# Designing a minibinder against an Ancylobacter DUF930 protein

The target is a DUF930 domain-containing protein from Ancylobacter.

Target sequence: MIRATRMLSEQALDSPRSRGLRRSLATLAGDERMAQLCDLEAMEQVQAWNASFQPDRLVDYALSDTRMEGDTLVAHGGAFRSRRQWYEISFRCELDPSQRKVIGFAFHVGEAIPRDEWAIDNLAASR

Starting minibinder: MSKENLRAILYFLNFLEGVIDKMAKANKEKYGTSEPTEEQVKILLKYIDDASKEIKELLKEEEQ

All structures and binding effects described here were computed, and none was measured.

1. The first trial, Tyr11→Phe in the binder's first helix, left computed binding about the same, so the starting design remained the current lead. Tyrosine had rested against the target's Ala12, Leu40 and Glu44 and hydrogen-bonded to Glu44. Phenylalanine kept the packing but lacked the hydroxyl for that bond, which suggests that the ring mattered more than its polar tip.

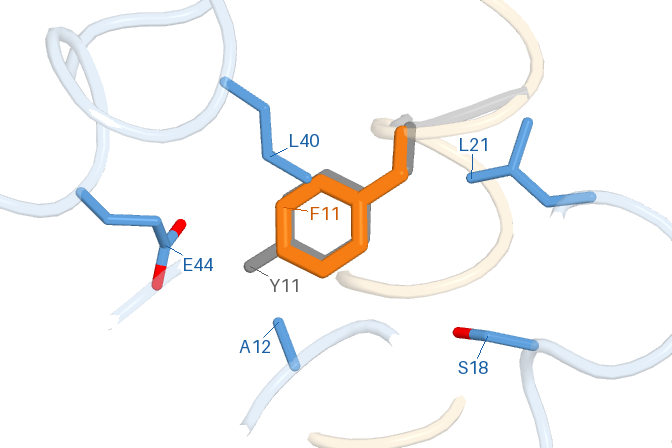
Tyr11→Phe near target Ala12, Leu40 and Glu44, with the old side chain in gray, the new one in orange and target residues in blue. Each close-up shows one of several predicted models, with close polar atoms joined by dashes; a bond that most other predictions lack is treated as absent in the text.

2. Glu4→Trp and Ala8→Trp together were predicted to weaken binding severely. Both original residues lay against the target's Arg17, near the beginning of the first helix. The variant could not be placed reliably on the target. The bulky indole rings may have crowded the arginine, but neither change was tried alone.

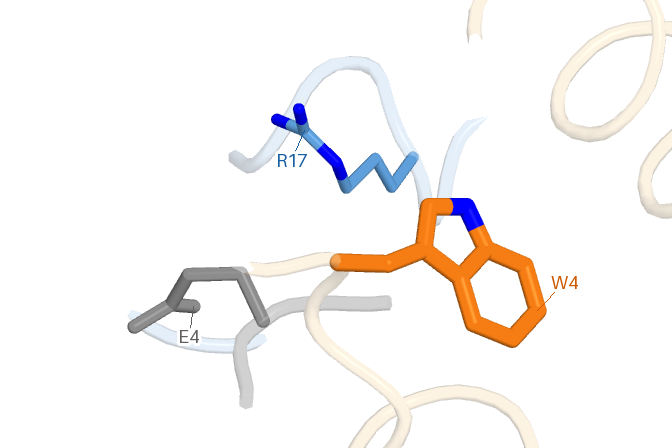
Glu4→Trp beside target Arg17, with the variant superimposed on the earlier design's pose.

3. With Glu17→Lys, computed binding went up, and the variant became the current lead. The binder's glutamate had formed a salt bridge with the target's Arg57. Lysine still lay along that arginine and added a hydrogen bond to the backbone of target Asp56, but it also brought a positive charge close to target Arg81. The new bond may have helped, although charge pairing alone would have favored glutamate.

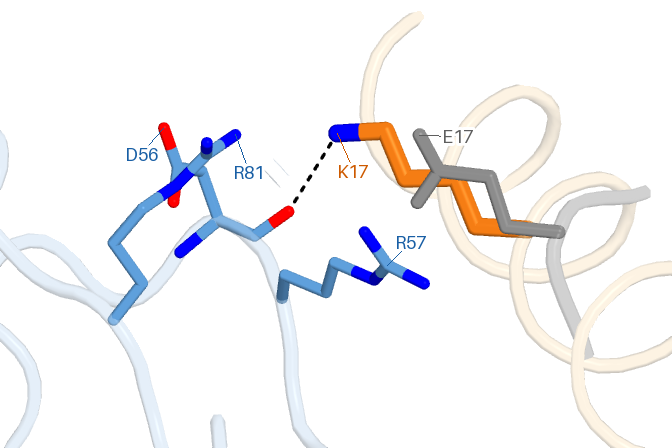
Glu17→Lys with target Asp56, Arg57 and Arg81.

4. The pair Tyr47→Thr and Glu54→Ala, both in the second helix, came out behind in the prediction. Tyrosine had touched the target's Ser24 and hydrogen-bonded to Thr27, while glutamate had bonded to the backbone of target Gly20. The smaller replacements made only packing contacts, threonine with target Leu28 and alanine with Gly20 and Leu21. The binder also shifted, losing the hydrogen bonds from its Asn5 to target Arg17 and from its Tyr11 to target Glu44. New contacts along the first helix apparently did not compensate.

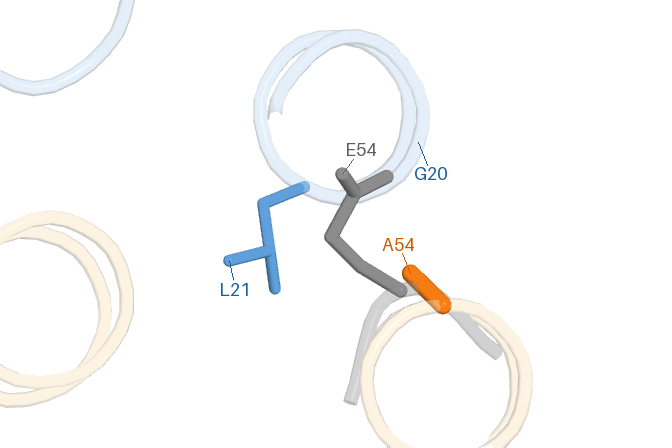
Glu54→Ala near target Gly20 and Leu21, with the old binder superimposed on the new pose.

5. Computed binding fell sharply when Phe15→Tyr was combined with Glu61→Met, and no dependable pose emerged. The binder's Phe15 had nestled among the target's Leu21, Ser24, Leu25, Leu28 and Gln36, whereas its Glu61 only grazed target Arg17. A hydroxyl could be hard to accommodate among those leucines, making position 15 the likelier cause, though this trial did not separate the two.

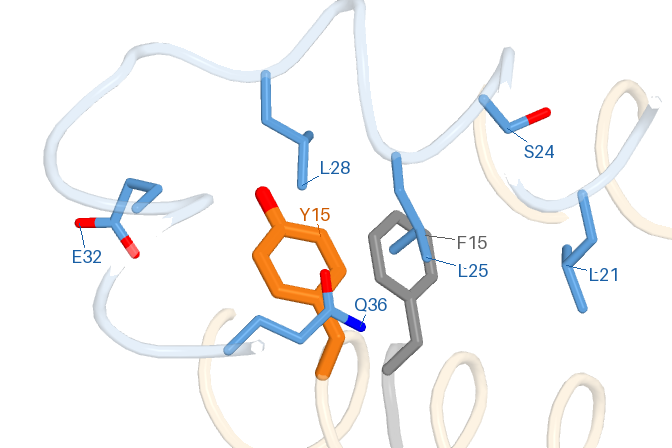
Phe15→Tyr among target Leu21, Ser24, Leu25, Leu28 and Gln36.

6. Arg7→Gln together with Lys17→Glu was predicted to impair binding. The binder's Arg7 had no consistent partner, and glutamine merely brushed the target's Glu44. Restoring glutamate at position 17 recovered the salt bridge with target Arg57 but gave up the bond to the Asp56 backbone. The result agreed with the preference for lysine in trial 3, although the glutamine may have contributed.

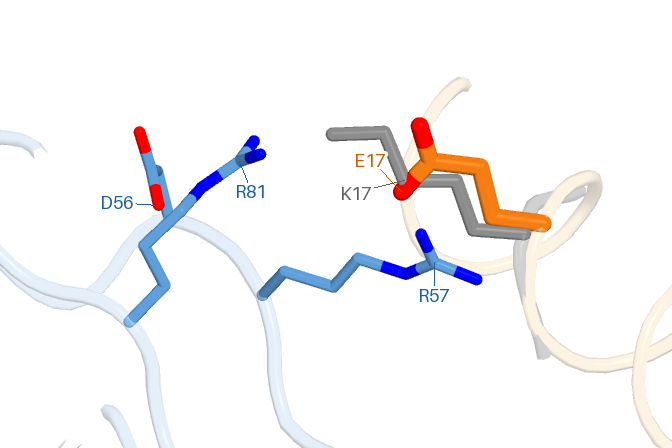
Lys17→Glu with target Asp56, Arg57 and Arg81.

7. Glu4→Asp with Phe15→Gln was predicted to be very damaging, leaving the binder's position on the target uncertain. The first change shortened the side chain that had lain against target Arg17 while keeping its charge. The second put a polar amide where an aromatic ring had met the target's leucines. Losing that hydrophobic contact seems the larger disturbance, but the effects could not be separated.

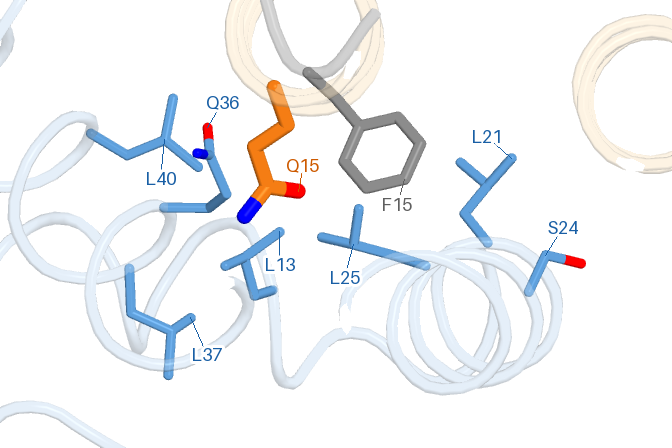
Phe15→Gln near target Leu21, Leu25, Gln36 and Leu40.

8. Lys17→Arg and Tyr47→Leu, made together, came out far behind in the prediction. Arginine kept the positive charge near the target's Arg57 and Arg81 but carried it on a broader group. Leucine removed the ring that had touched target Ser24 and the hydroxyl that had bonded to Thr27. With no trustworthy model of the complex, it was unclear what either new side chain did.

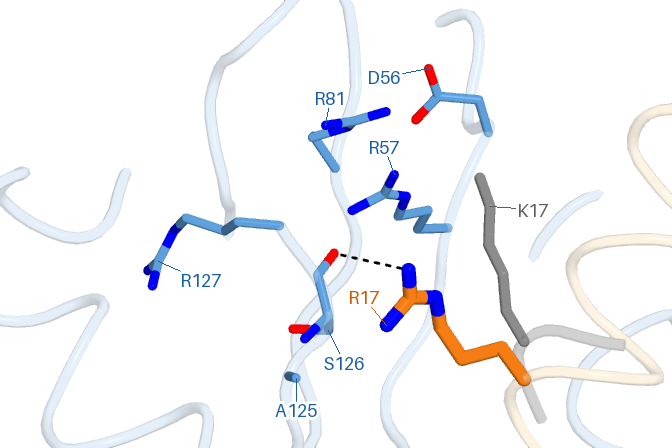
Lys17→Arg near target Asp56, Arg57, Arg81 and Arg127.

9. On its own, Tyr47→Ile was predicted to weaken binding greatly, and it too yielded no reliable pose. Isoleucine is shorter than tyrosine, branches close to the backbone and cannot hydrogen-bond to the target's Thr27 through its side chain. Along with the threonine and leucine variants, this suggested that the second helix benefited from tyrosine's reach and polar tip. It also showed that losing Tyr47 could have been enough to explain trial 8.

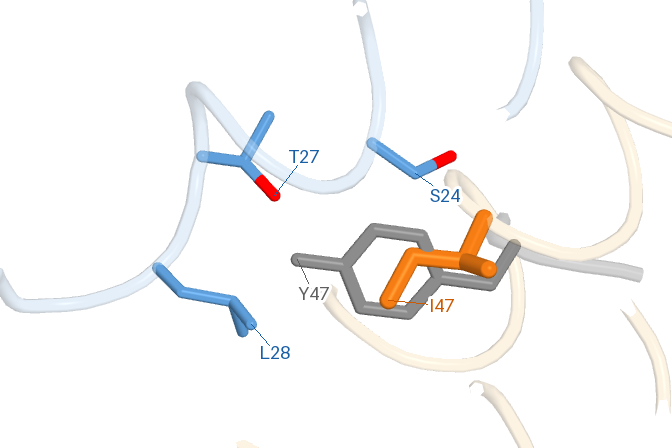
Tyr47→Ile beside target Ser24, Thr27 and Leu28.

10. Phe15→His sent computed binding steeply down, with no credible placement of the binder. Histidine retains a flat ring, but a smaller and more polar one, probably a poor match for the target's Leu21, Leu25 and Leu28. This trial isolated position 15, and it fitted the tyrosine and glutamine variants, which had also brought polar atoms into this hydrophobic patch.

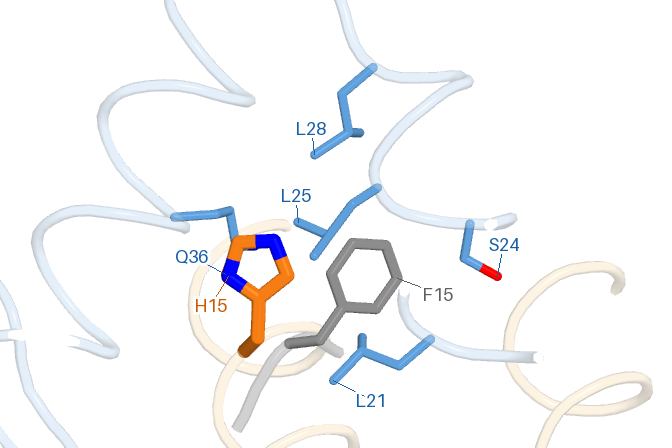
Phe15→His near target Leu21, Leu25 and Leu28, with the variant superimposed on the earlier design's pose.

11. Phe12→Glu was predicted to impair binding. The phenyl ring had covered the target's Gly20, Leu21 and Ser24. Glutamate exchanged that packing for a hydrogen bond to the Leu21 backbone, and the binder's Glu54 lost its bond to target Gly20. Since glycine has no side chain, it leaves a flat spot on a helix, which a ring probably covers better than a carboxylate does.

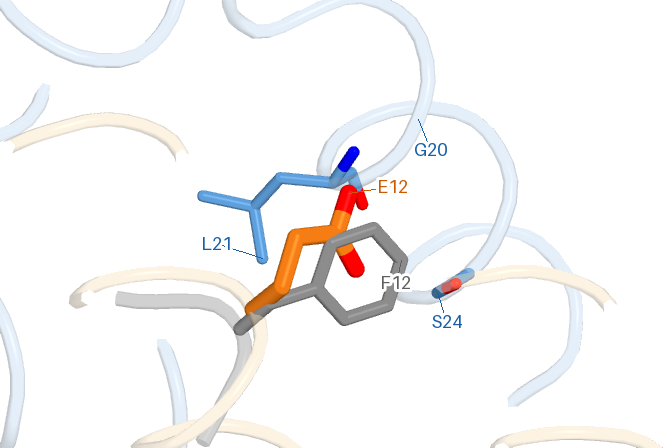
Phe12→Glu against target Gly20, Leu21 and Ser24.

12. For Gly18→Tyr, the prediction was a large drop in binding. The binder's glycine had sat just within reach of the target's Gln36, and the tyrosine variant had no well-defined pose. A large ring at this point on the first helix may have kept the two surfaces from meeting.

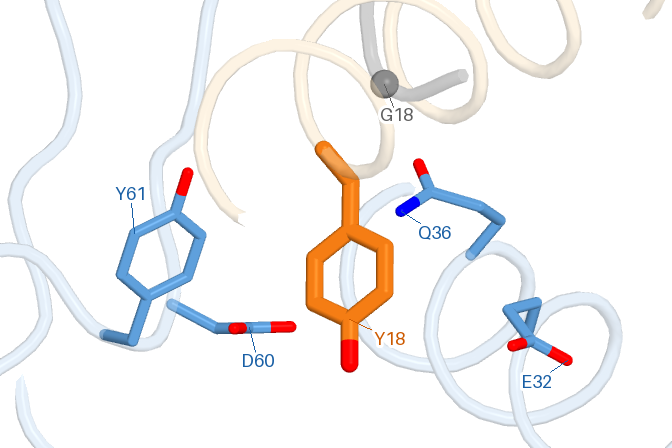
Gly18→Tyr near target Glu32, Gln36, Asp60 and Tyr61.

13. Asp21→Ala was predicted to be tolerated, with no clear gain, and the current lead stayed as it was. Aspartate had formed a salt bridge with the target's Arg57, and its backbone had hydrogen-bonded to target Tyr61. Alanine only skimmed Tyr61. Nearby, the binder's Lys25 lost its salt bridge to target Asp65, while its Lys22 gained one to target Asp31. The charge pairs in this area may have been partly interchangeable.

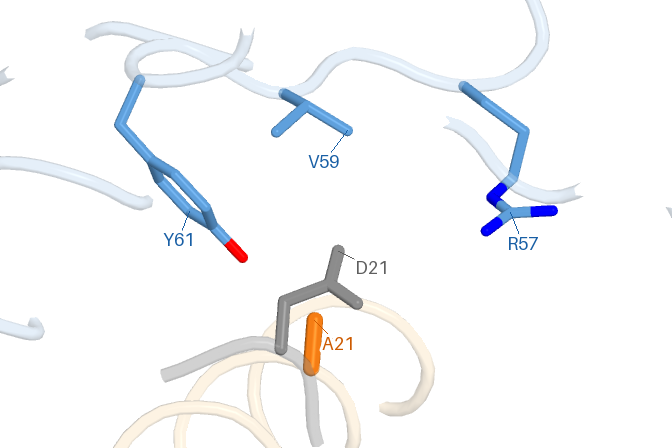
Asp21→Ala near target Arg57, Val59 and Tyr61.

14. Computed binding went down with Lys25→Asp. Lysine had lain against the target's Tyr61 and paired with Asp65. Aspartate kept contact with Tyr61 and even hydrogen-bonded to it, but could not pair with another acid. The binder's Lys17 also lost its bond to the target's Asp56 backbone and met the like charge of Arg57. Because the Asp65 salt bridge had vanished at no clear cost in trial 13, the added negative charge may have mattered more than the missing pair.

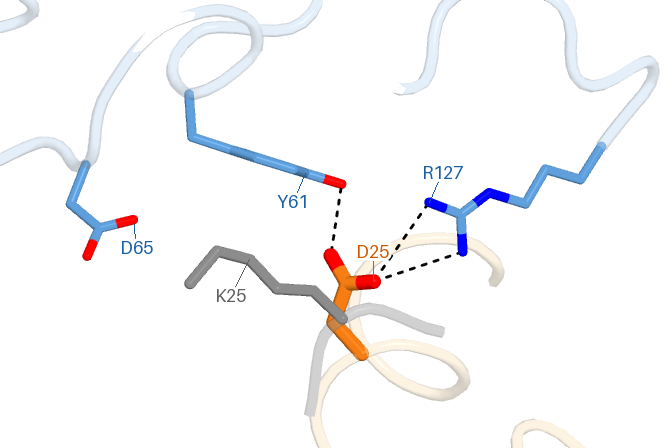
Lys25→Asp with target Tyr61, Asp65 and Arg127.

15. Gly18→Ala was predicted to be strongly damaging. Like glycine, alanine made only glancing contact with the target's Gln36. Elsewhere, binder Arg7 gained a hydrogen bond to target Gln47, while Tyr11 left target Ala12, and Lys17 and Asp21 lost their bonds to target Asp56 and Tyr61. These contacts did not explain so large an effect from one methyl group.

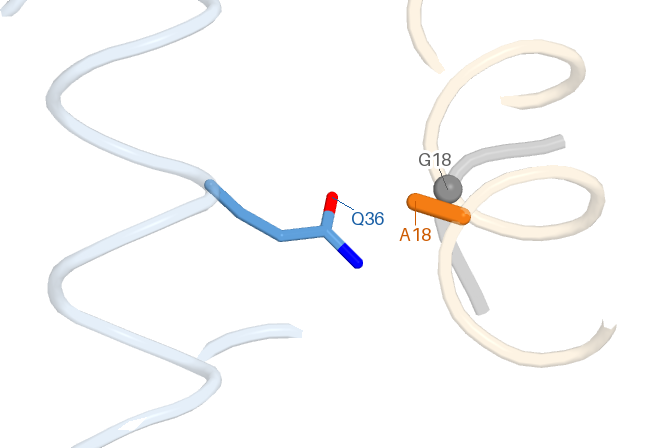
Gly18→Ala beside target Gln36.

16. Asn14→Asp came out well behind in the prediction. Asparagine had rested on the target's Met43. Aspartate kept that contact and added a salt bridge to target Arg57 and a hydrogen bond to the Leu58 backbone, while the binder's Tyr11, Lys17 and Asp21 lost the same contacts as in trial 15. One possible reading is that stripping water from a charged group beside a methionine cost more than the new bonds repaid.

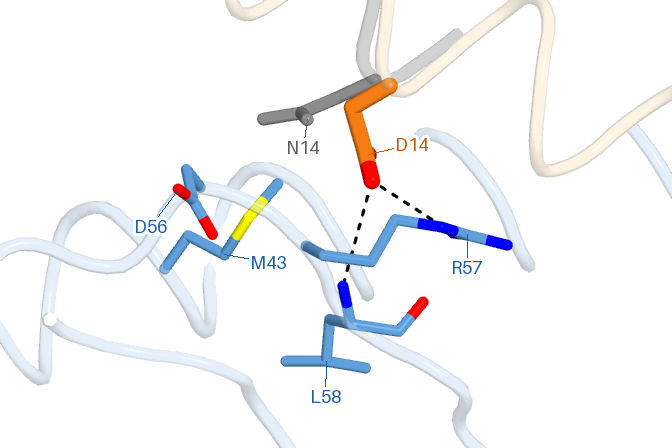
Asn14→Asp among target Met43, Asp56, Arg57 and Leu58.

17. Asp50→Tyr, in the second helix, made little difference to computed binding and was not kept. Aspartate had hardly reached the target's Ser24, whereas tyrosine lay against Gly20 and Arg23, so there was evidently room for a ring. The binder's Tyr11, Lys17 and Asp21 again lost the same contacts as in trials 15 and 16. Seeing those losses in a neutral trial made them a doubtful explanation for the earlier drops.

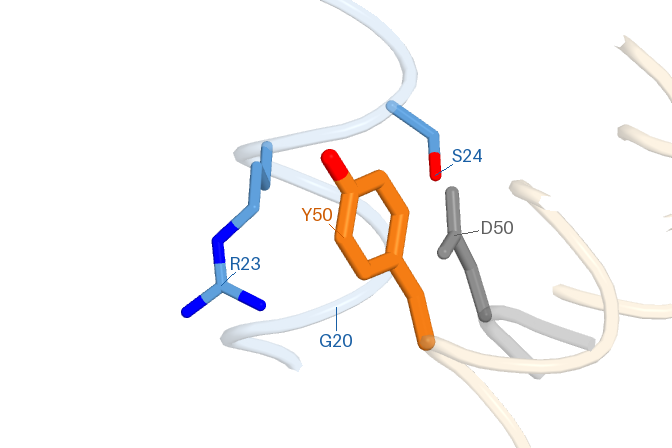
Asp50→Tyr near target Gly20, Arg23 and Ser24.

18. Lys22→Arg was predicted to strengthen binding, and this variant, still carrying Lys17, became the current lead. Lysine had lain against the target's Glu32. Arginine preserved that contact and added a salt bridge to target Asp60, although the binder's Lys17 slipped off target Arg57. Arginine's longer reach and broad guanidinium group probably suited this acidic patch, where several carboxylates lie close together.

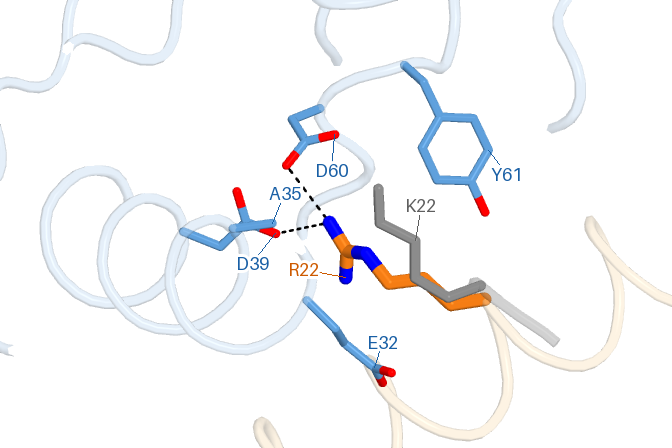
Lys22→Arg among target Glu32, Asp39, Asp60 and Tyr61.

19. Phe12→Tyr and Gly18→Ser were jointly predicted to improve binding, and both were carried forward. Tyrosine kept the ring against the target's Gly20, Leu21 and Ser24 and added hydrogen bonds to Ser24 and the Gly20 backbone. Serine made fuller contact with target Gln36 than glycine had. Binder Arg7 also bonded to target Gln47, while Lys17 let go of the Asp56 backbone. Neither change was tried alone, so the gain belonged to the pair. Given the result with alanine, serine may have been helped by its hydroxyl or simply offset by Tyr12.

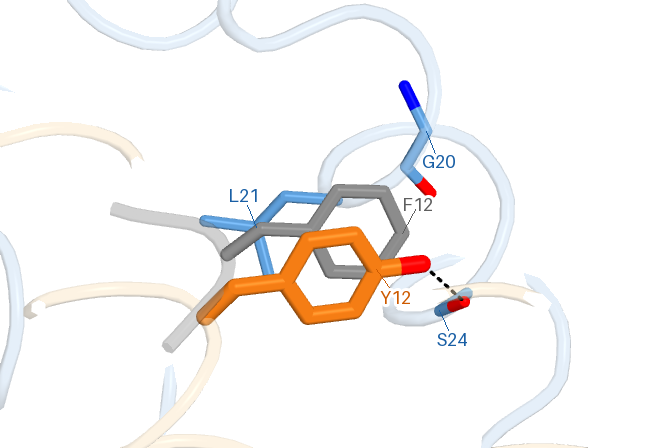
Phe12→Tyr against target Gly20, Leu21 and Ser24.

The best design overall combined Phe12→Tyr, Glu17→Lys, Gly18→Ser and Lys22→Arg. It came out far ahead of the start in the prediction, with a confidently modelled interface.

Final minibinder: MSKENLRAILYYLNFLKSVIDRMAKANKEKYGTSEPTEEQVKILLKYIDDASKEIKELLKEEEQ

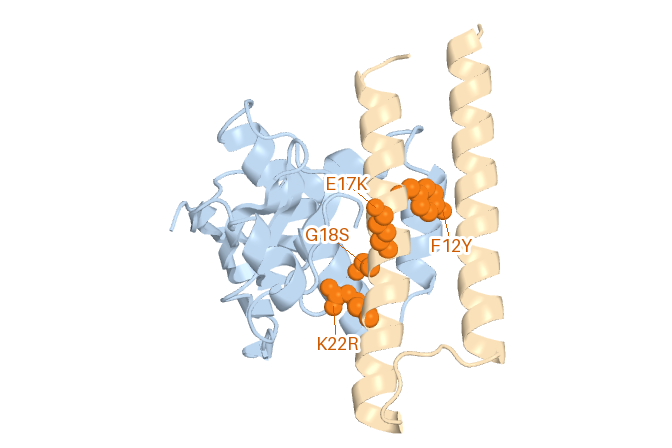
The final complex, with the target in pale blue, the binder in pale orange and the side chains that differ from the start as orange spheres.

For this target, the predictions favor a first helix that presents aromatic rings. Binder position 15 did best as phenylalanine among target Leu21, Leu25 and Leu28. Position 12 suited a ring over target Gly20 and Ser24, with tyrosine in the best design, and position 11 accepted tyrosine or phenylalanine against target Leu40 and Glu44. On the second helix, the predictions favor keeping Tyr47 within reach of target Thr27.

Further along the first helix, they favor neutral Asn14 beside target Met43, lysine over glutamate at 17, and positive side chains facing the target's acids. In the final model, binder Arg22 paired with target Asp39 and Asp60, and binder Lys25 with target Asp65. Positions 21 and 50 were more forgiving.

The predictions argue against polar replacements at 15, acids at 12, 14 or 25, smaller side chains at 47, and tryptophans at both 4 and 8. Position 18 calls for caution: alanine and tyrosine were both predicted to be very damaging, leaving glycine, or serine alongside Tyr12, as the supported choices.